Target, RsiV family protein from Eubacteriales: QLNLPIFFKDSRYIRAISDNIKEQMRNQIKKDDTKSYFIDQDKDSPVKDFESINKYQDFYFNKNGNLVISFDEYEVAPGYMGAVEFVIPNKVIKRLR
Starting design, a minibinder of 87 residues: SDEDEERAQDALFDAAQALAIAVGSYEDGDDDSFYVRFSYSEDADDPDVRATRDSDPAVREYVMDRTDRVASLLREIRDFRRARRAQ

Modelled complex:
């Protein structure tokens, strides 16, 4: 099966994409305080923060040709958020491909 | 060589983008809309790929050409990696 690393020179994409996703999560929360993601939680939280994607991360390319990172329900957010996706700007990955 | 593999990887990225755009173009232009998600597995037995192939002959041909391009590049990269490990 096709996994995300095939598209990149090395593992540097993991941090670049993960940092971008967390930035998007924080921006969404700023704009809409009903949204919640497992980031920046208290250290006593029973759910671990999302820190990074891995090489088996679910993804696809959308109609505009952009990389989309897909998470299942509960993976990075509480159940009421459902499954969530993040479109990765090409500038984030351009030099890493 | 390493340059050949990098060229193939860059071409693979472009081919994957082109495939996604091609699928999206047909979804937008057809009221019988396809719900299509490509897992980028290369085989004809993938249900999402099969559903696209069985829909409209023009969509099938257009999408299949791009699917074949992706599959060809994946084999090329696999061959480069195998040859490099043998060195």

Everything below, structures and outcomes alike, is a computer model's prediction of how well the two proteins fit together; nothing has been measured.

## I to F at position 21

Q: Position 21 lies on the binder's first helix. What happens when its isoleucine becomes phenylalanine?

A: The mutant scores below the starting design, which stays the best design so far. I21 packs against N64 and G65 of the target. With F21 the model settles on no pose it trusts, so the new contacts can't be read. A likely reason is that a bulky aromatic ring suits this small, polar patch poorly.

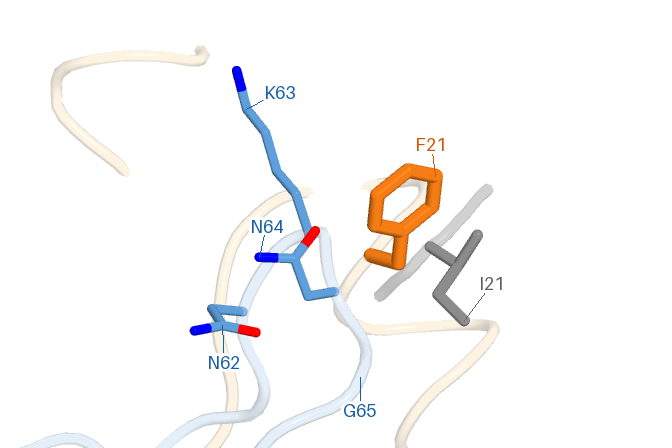
The change I to F at position 21, with the old side chain in gray, the new one in orange and the target's N62, K63, N64 and G65 in blue, the mutant laid onto the earlier design's pose. Only one of the repeated predictions is pictured each time, with dashes for its possible hydrogen bonds; the description keeps to bonds found in a majority of the models.

## D to L at position 14

Q: Also on the first helix, aspartate 14 is swapped for leucine. Does the prediction rise or fall?

A: It falls: the change is predicted to be damaging, and D14 is kept. In the starting design D14 forms a salt bridge with the target's R97. Leucine carries no charge and can't replace that bridge, which probably accounts for the loss, though the mutant's own pose is too uncertain to inspect.

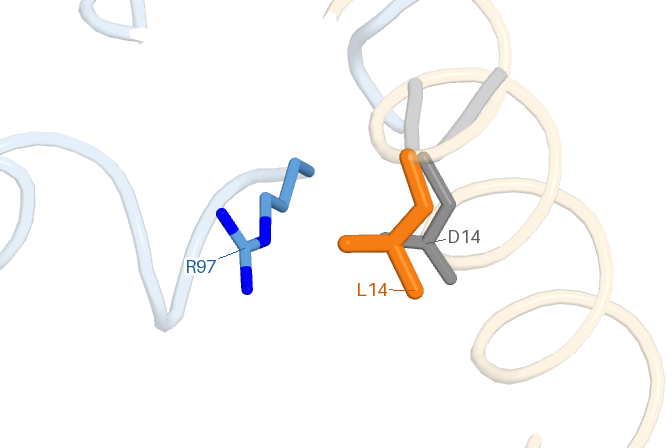
The change D to L at position 14, shown with the target's R97.

## F to L at position 13

Q: One residue earlier on the same helix, phenylalanine gives way to leucine. Is the smaller side chain an asset or a liability?

A: The change is predicted to be advantageous, and L13 is carried forward in a new best design. F13 packs on the target's F7, F61, I93 and R97; L13 keeps the first three and gives up R97. Elsewhere, the binder's Q17 gains a hydrogen bond to N90. Leucine is still greasy but less bulky, so it may simply fit better among these hydrophobic neighbors.

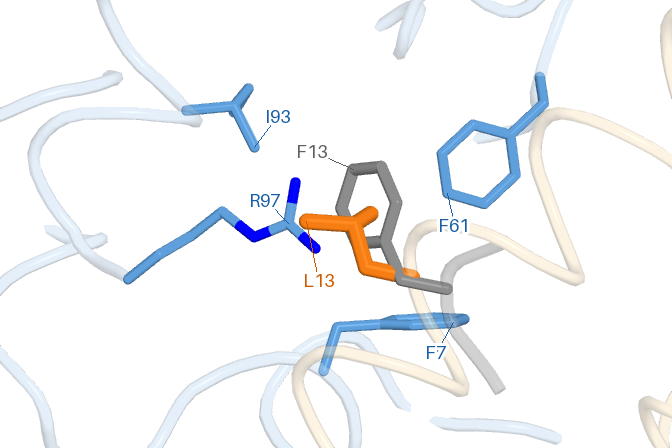
The change F to L at position 13, shown with the target's F7, F61, I93 and R97.

## D to A at 10, Q to E at 17, L to M at 74, I to W at 77

Q: Two changes fall on the first helix (D10A, Q17E) and two on the second (L74M, I77W). How does the set fare together?

A: It comes out far behind the best design so far, and none of the four is kept. Before the changes, the backbone at D10 hydrogen-bonds to R97, and Q17 packs on F61 and G65 while hydrogen-bonding to N90 and the backbone of G65. L74 makes only slight contact with L2 and I6, and I77 packs on I6. No reliable pose emerges afterward. Putting a negative charge in place of Q17's neutral amide may hurt, but nothing here separates the four.

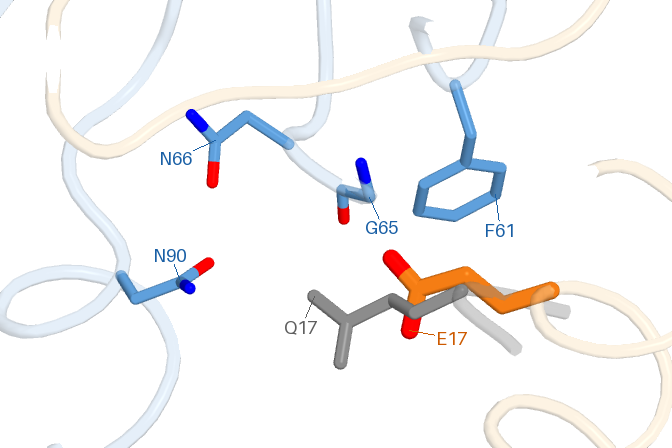
The change Q to E at position 17, shown with the target's F61, G65, N66 and N90, the mutant laid onto the earlier design's pose.

## A to W at position 20

Q: Alanine 20, on the first helix, becomes tryptophan, the largest side chain of all. Can the interface take it?

A: Apparently not: the modelled interface deteriorates sharply, and A20 stays. The alanine rests against the target's F61. The tryptophan mutant has no dependable pose, and the plainest inference is size, since a small side chain is being replaced by a very large one where helix and target already touch.

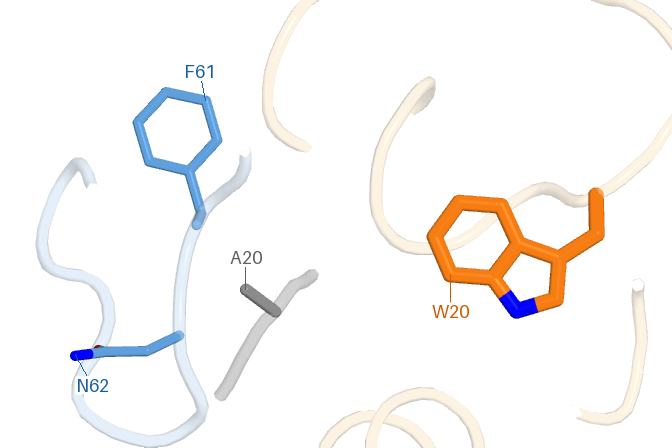
The change A to W at position 20, shown with the target's F61 and N62, the mutant laid onto the earlier design's pose.

## A to L at position 16

Q: What if alanine 16, another small residue on the first helix, grows into leucine?

A: The mutant scores below the best design so far, so A16 remains. Yet the contacts hold up: both A16 and L16 pack on F7 and F61. The model even adds some, with the binder's Q9 packing on F7 and F8 and its D28 forming a salt bridge with K63. More contacts don't guarantee a better prediction; the extra bulk may crowd a tight spot.

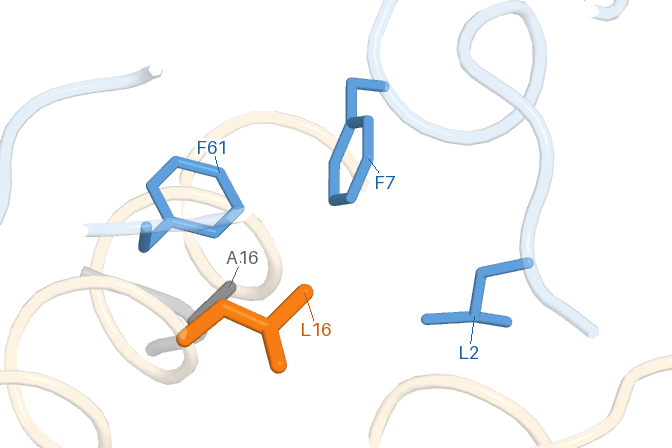
The change A to L at position 16, shown with the target's L2, F7 and F61.

## L to M at position 12

Q: Leucine 12, on the first helix, is exchanged for methionine, which is also hydrophobic. Is so mild a swap tolerated?

A: No, it is predicted to be strongly damaging, and L12 is kept. L12 packs on the target's I6 and F7, and the methionine version yields no pose worth trusting. The two side chains are alike in greasiness and similar in size, so the contacts don't explain why the drop is so large.

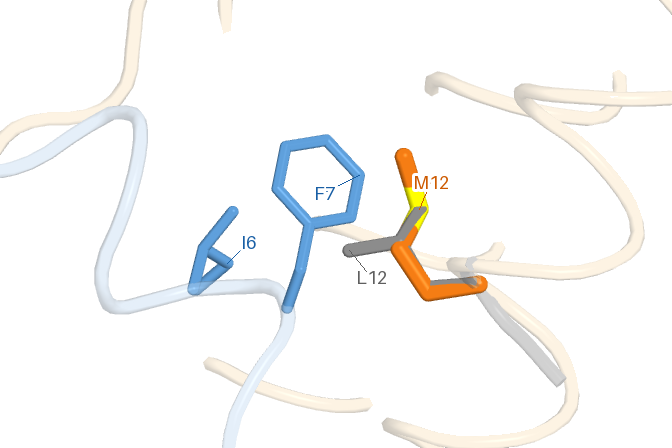
The change L to M at position 12, shown with the target's I6 and F7.

## S to L at position 39

Q: Attention moves to the binder's first strand, where serine 39 becomes leucine. Does a greasier side chain help here?

A: The mutant comes out far behind in the prediction, and S39 stays in place. The serine only grazes the target's Q1 and L2, so little direct contact is at stake. With no confident model of L39, the contacts leave the size of this drop unexplained.

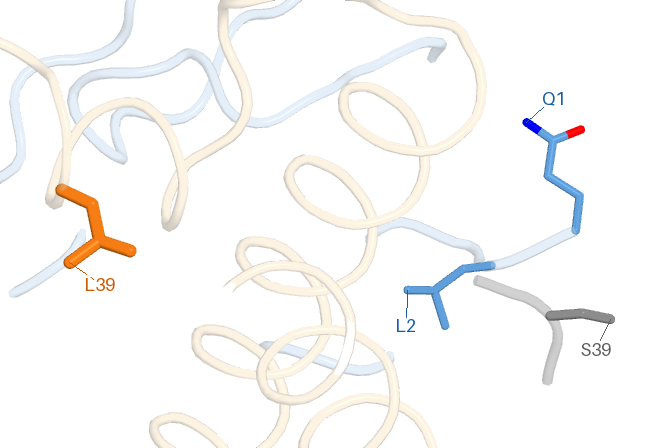
The change S to L at position 39, shown with the target's Q1 and L2, the mutant laid onto the earlier design's pose.

## L to F at 13, A to I at 16, S to N at 39, L to K at 74

Q: Phenylalanine returns to position 13, alongside A16I on the same helix, S39N on the strand and L74K on the second helix. What does the combination do?

A: It scores far below the best design so far, and all four changes are dropped. L13 packs on F7, F61 and I93, and A16 on F7 and F61; S39 and L74 make only light contact, with Q1 and L2 and with L2 and I6 respectively. The mutant's pose is unreliable. Two larger side chains facing F7 and F61 could overfill that area, although the blame can't be divided among the four.

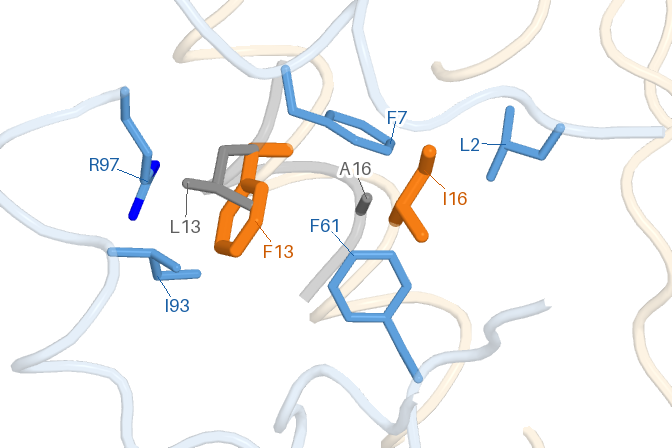
The changes L to F at position 13 and A to I at position 16, shown with the target's L2, F7, F61, I93 and R97.

## A to S at 16, I to R at 21, Y to A at 35, F to I at 38

Q: Two changes on the first helix (A16S, I21R) join two on the first strand (Y35A, F38I). Where does this group land?

A: Ahead: the modelled interface improves, and all four are carried forward. S16 still packs on F61 but no longer on F7, and R21 keeps N64 but not G65. Y35 had no steady contact, whereas A35 pairs backbone to backbone with F61 and packs on N62 and K63. F38 paired with and packed on L2; I38 packs on F7 and F61 instead. The binder's D31 gains backbone hydrogen bonds with K63 and N64, L13 now reaches R97, and Y40 loses its packing on L2. Smaller side chains at 35 and 38 may let the strand settle differently, but the gain belongs to the group.

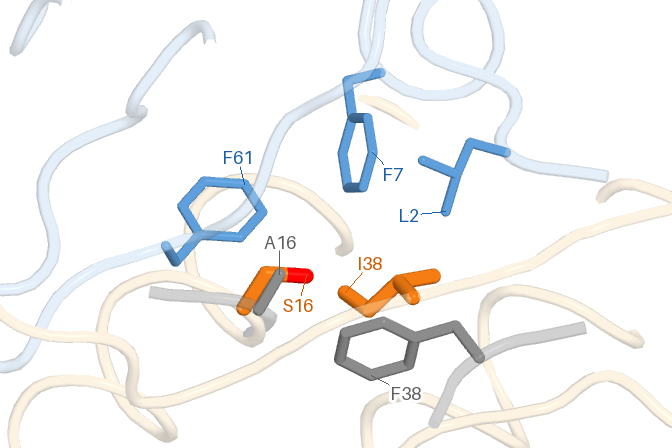
The changes F to I at position 38 and A to S at position 16, shown with the target's L2, F7 and F61.

## Q to V at 9, D to Q at 31, V to D at 36, I to W at 77

Q: This set touches the first helix (Q9V), a loop (D31Q), the first strand (V36D) and the second helix (I77W). Is it tolerated?

A: It is predicted to be heavily damaging, and nothing is kept. Q9's side chain hydrogen-bonds to the backbone of I6 and F8, D31's backbone pairs with K63 and N64, V36's backbone pairs with F61, and I77 packs on I6. None of this can be confirmed in the mutant, whose pose is uncertain. Valine can't make Q9's side-chain hydrogen bonds, a plausible part of the loss, but the changes were not tested apart.

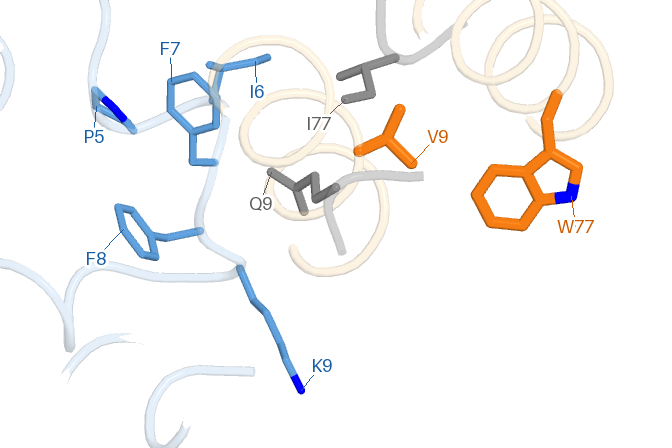
The changes Q to V at position 9 and I to W at position 77, shown with the target's P5, I6, F7, F8 and K9, the mutant laid onto the earlier design's pose.

## A to E at 11, D to S at 30, F to P at 34

Q: Here A11E sits on the first helix, while D30S and F34P sit in the loop leading to the first strand. What does the model make of them?

A: The mutant scores far below the best design so far, which is left unchanged. A11 has no steady contact with the target and D30 barely meets K63, but F34 packs on Y60. Proline lacks the aromatic ring that F34 offers Y60, which may matter most, though the trio was only tried together and gives no trustworthy pose.

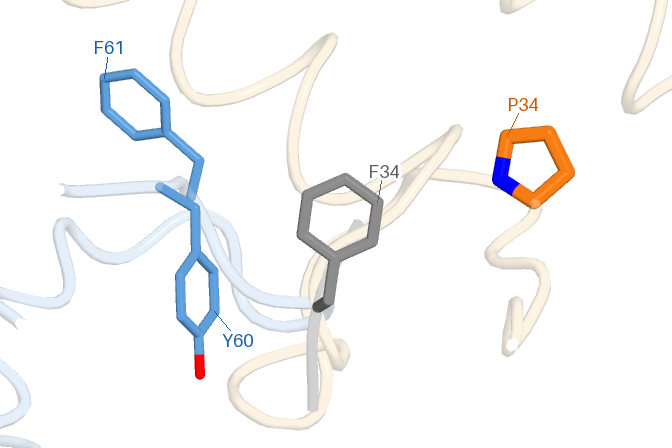
The change F to P at position 34, shown with the target's Y60 and F61, the mutant laid onto the earlier design's pose.

## Q to F at 9, D to E at 10, D to T at 32, A to I at 35

Q: Two helix changes (Q9F, D10E) meet one in the loop (D32T) and one on the strand (A35I). Better or worse?

A: Far worse in the prediction, so all four are discarded. Q9 holds the backbone of I6 and F8 through its side chain, while A35 pairs with F61 and packs on N62 and K63. D10 touches R97 only lightly, and D32 skims Y60, N62, N64 and V87. The mutant's contacts can't be read with confidence. Phenylalanine, like valine, has no polar group to replace Q9's hydrogen bonds, but its share of the damage is unknown.

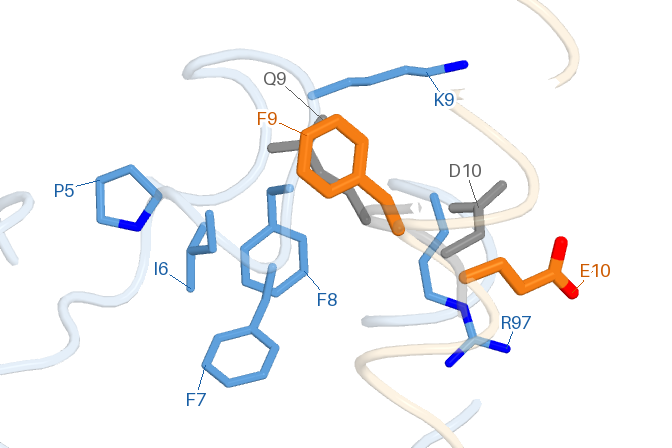
The changes Q to F at position 9 and D to E at position 10, shown with the target's P5, I6, F7, F8, K9 and R97.

## Y to F at position 40

Q: Tyrosine 40, on the first strand, loses only its hydroxyl group on becoming phenylalanine. How much can that matter?

A: A great deal, by this prediction: the mutant falls far behind, and Y40 is retained. Y40 packs on N3 and I6, whereas F40 packs on L2, as does the binder's L74. Farther away, E27 loses its salt bridge with K63 and D31 its backbone bonds with K63 and N64. The less polar ring may favor greasy L2 over N3, but that alone doesn't explain the distant losses.

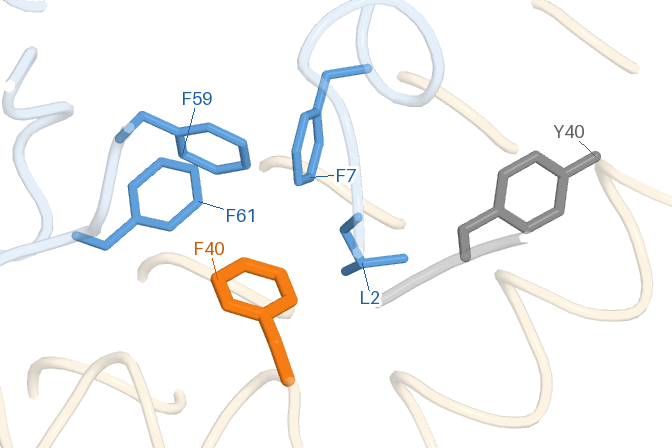
The change Y to F at position 40, shown with the target's L2, F7, F59 and F61, the old binder laid onto the new pose.

## D to G at 32, S to P at 33, V to L at 36

Q: The loop takes D32G and S33P, and the strand after it takes V36L. Does this edge of the binder hold?

A: The modelled interface deteriorates badly, and the changes are not kept. S33 pairs backbone to backbone with K63, and V36 with F61. Afterward G32 and P33 have no steady contact, and L36 only brushes Y60 and F61. D10 gains packing on R97, but E27's salt bridge with K63 and D31's backbone bonds with K63 and N64 disappear. Proline limits backbone hydrogen bonding, so it may contribute, but the three are not separated.

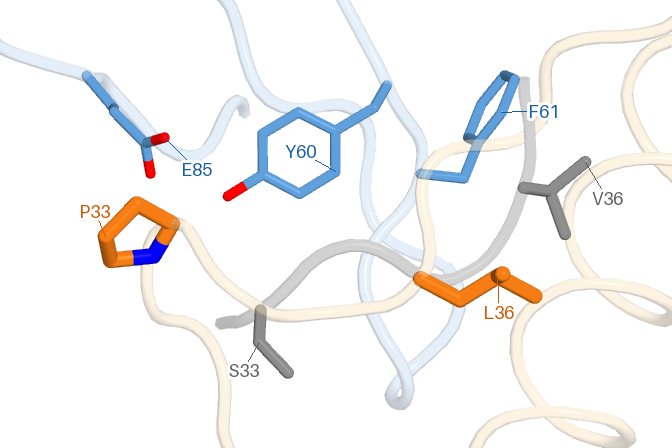
The changes V to L at position 36 and S to P at position 33, shown with the target's Y60, F61 and E85, the old binder laid onto the new pose.

## L to M at 12, R to L at 37, Y to I at 40

Q: L12M comes back on the first helix, now with R37L and Y40I on the strand. What is the result?

A: The trio is predicted to be strongly damaging, and the best design so far stands. L12 packs on I6 and F7, Y40 on N3 and I6, and R37 forms a salt bridge with D58 and hydrogen-bonds to the backbone of F59. No firm pose replaces these. Leucine can't supply R37's positive charge opposite D58, a probable cost, though not one this mixture isolates.

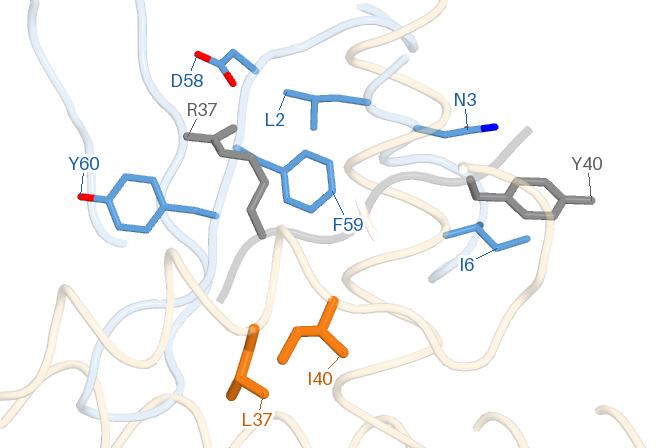
The changes Y to I at position 40 and R to L at position 37, shown with the target's L2, N3, I6, D58, F59 and Y60, the mutant laid onto the earlier design's pose.

## S to I at 39, S to D at 41, E to P at 42

Q: The strand receives S39I, and the loop just after it receives S41D and E42P. Which way does the prediction move?

A: Upward: the mutant scores above the best design so far, and all three changes are carried forward. S39 had a side-chain hydrogen bond to the backbone of Q1; I39 packs on Q1 instead. Positions 41 and 42 have no steady target contact before or after, and D31 loses its backbone bond with N64. Hydrophobic packing at 39 may help, but the contacts don't settle which change matters.

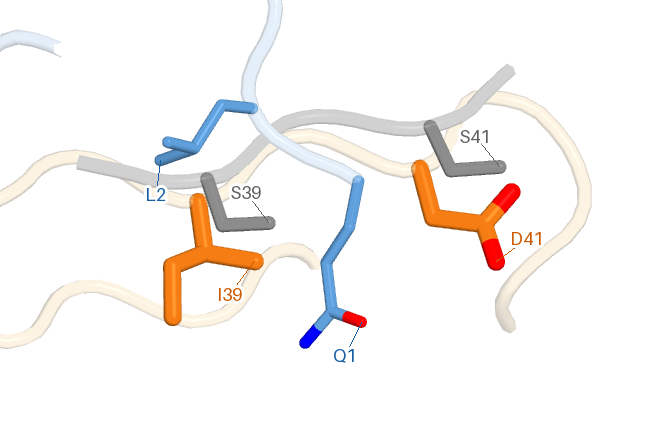
The changes S to I at position 39 and S to D at position 41, shown with the target's Q1 and L2.

## Y to F at position 40, on the new background

Q: The same tyrosine-to-phenylalanine change is made on the strand of the updated design. Does the new setting alter the verdict?

A: It does not; the mutant again comes out far behind, and Y40 stays. Y40 now pairs backbone to backbone with Q1 and packs on N3 and I6. F40 packs on L2, F7 and F59. D32 and V36 gain packing on Y60, and D32 on N62, but S33 and A35 lose their backbone bonds with K63 and F61, and F34 leaves Y60. Once more a less polar ring sits among greasier neighbors while the strand's pairing suffers.

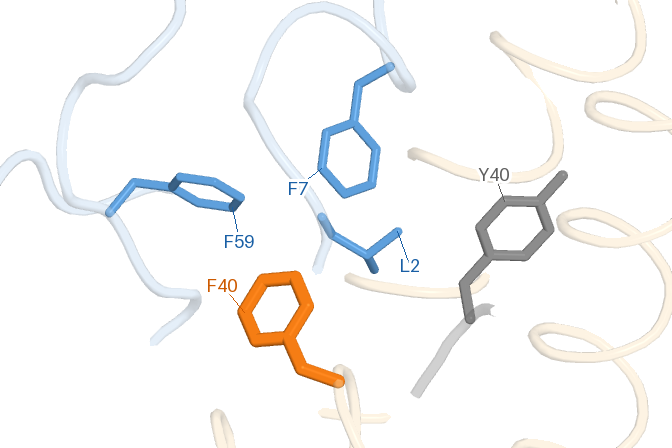
The change Y to F at position 40, shown with the target's L2, F7 and F59, the old binder laid onto the new pose.

## The best design overall

The best design is the one that gained I39, D41 and P42, on top of L13, S16, R21, A35 and I38. It is predicted to be far better than the starting design, with a confident modelled interface.

Best design: SDEDEERAQDALLDASQALARAVGSYEDGDDDSFAVRIIYDPDADDPDVRATRDSDPAVREYVMDRTDRVASLLREIRDFRRARRAQ

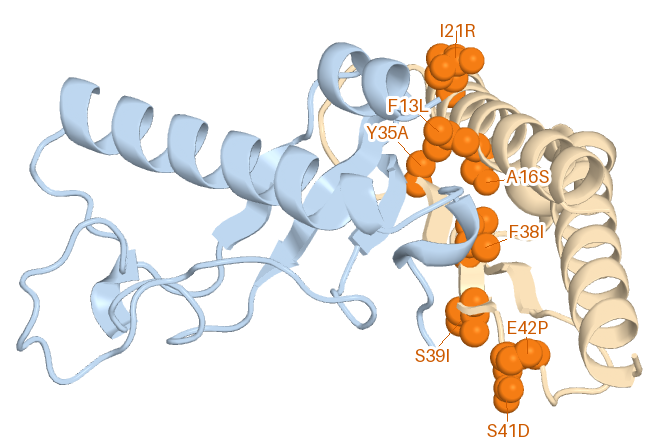
The whole complex of the best design, with the target in pale blue, the binder in pale orange and the side chains that differ from the start as orange spheres.

## What this target wants from a binder

The predictions favor a first helix that meets the target's greasy patch of I6, F7, F61 and I93 with side chains of the right size. Leucine does best at 12 and 13: methionine at 12 fails alone, and phenylalanine at 13 trails leucine. Positions 16 and 20 call for small residues, since leucine at 16 and tryptophan at 20 each hurt alone.

Around that patch, polarity and charge matter. Aspartate at 14 suits R97, and leucine there is a loss. Glutamine at 9 and 17 hydrogen-bonds to the target's backbone; replacements appeared only in losing groups, so their individual cost is uncertain. At 21, phenylalanine is unfavorable alone, while arginine came in with a winning group.

The first strand and the loop before it should keep their backbone pairing with K63, F61 and Q1. Tyrosine at 40 is the clearest need, as phenylalanine fails twice. Arginine at 37 suits D58, and phenylalanine at 34 suits Y60, though both were tested only in groups. Position 39 resists a simple rule: leucine failed alone, but isoleucine belonged to a later winning group. On the second helix, leucine at 74 and isoleucine at 77 pack on I6, and their replacements appeared only in losing groups.

What to avoid, then, is added bulk at 16 and 20, loss of charge at 14, and any change at 40 that gives up tyrosine.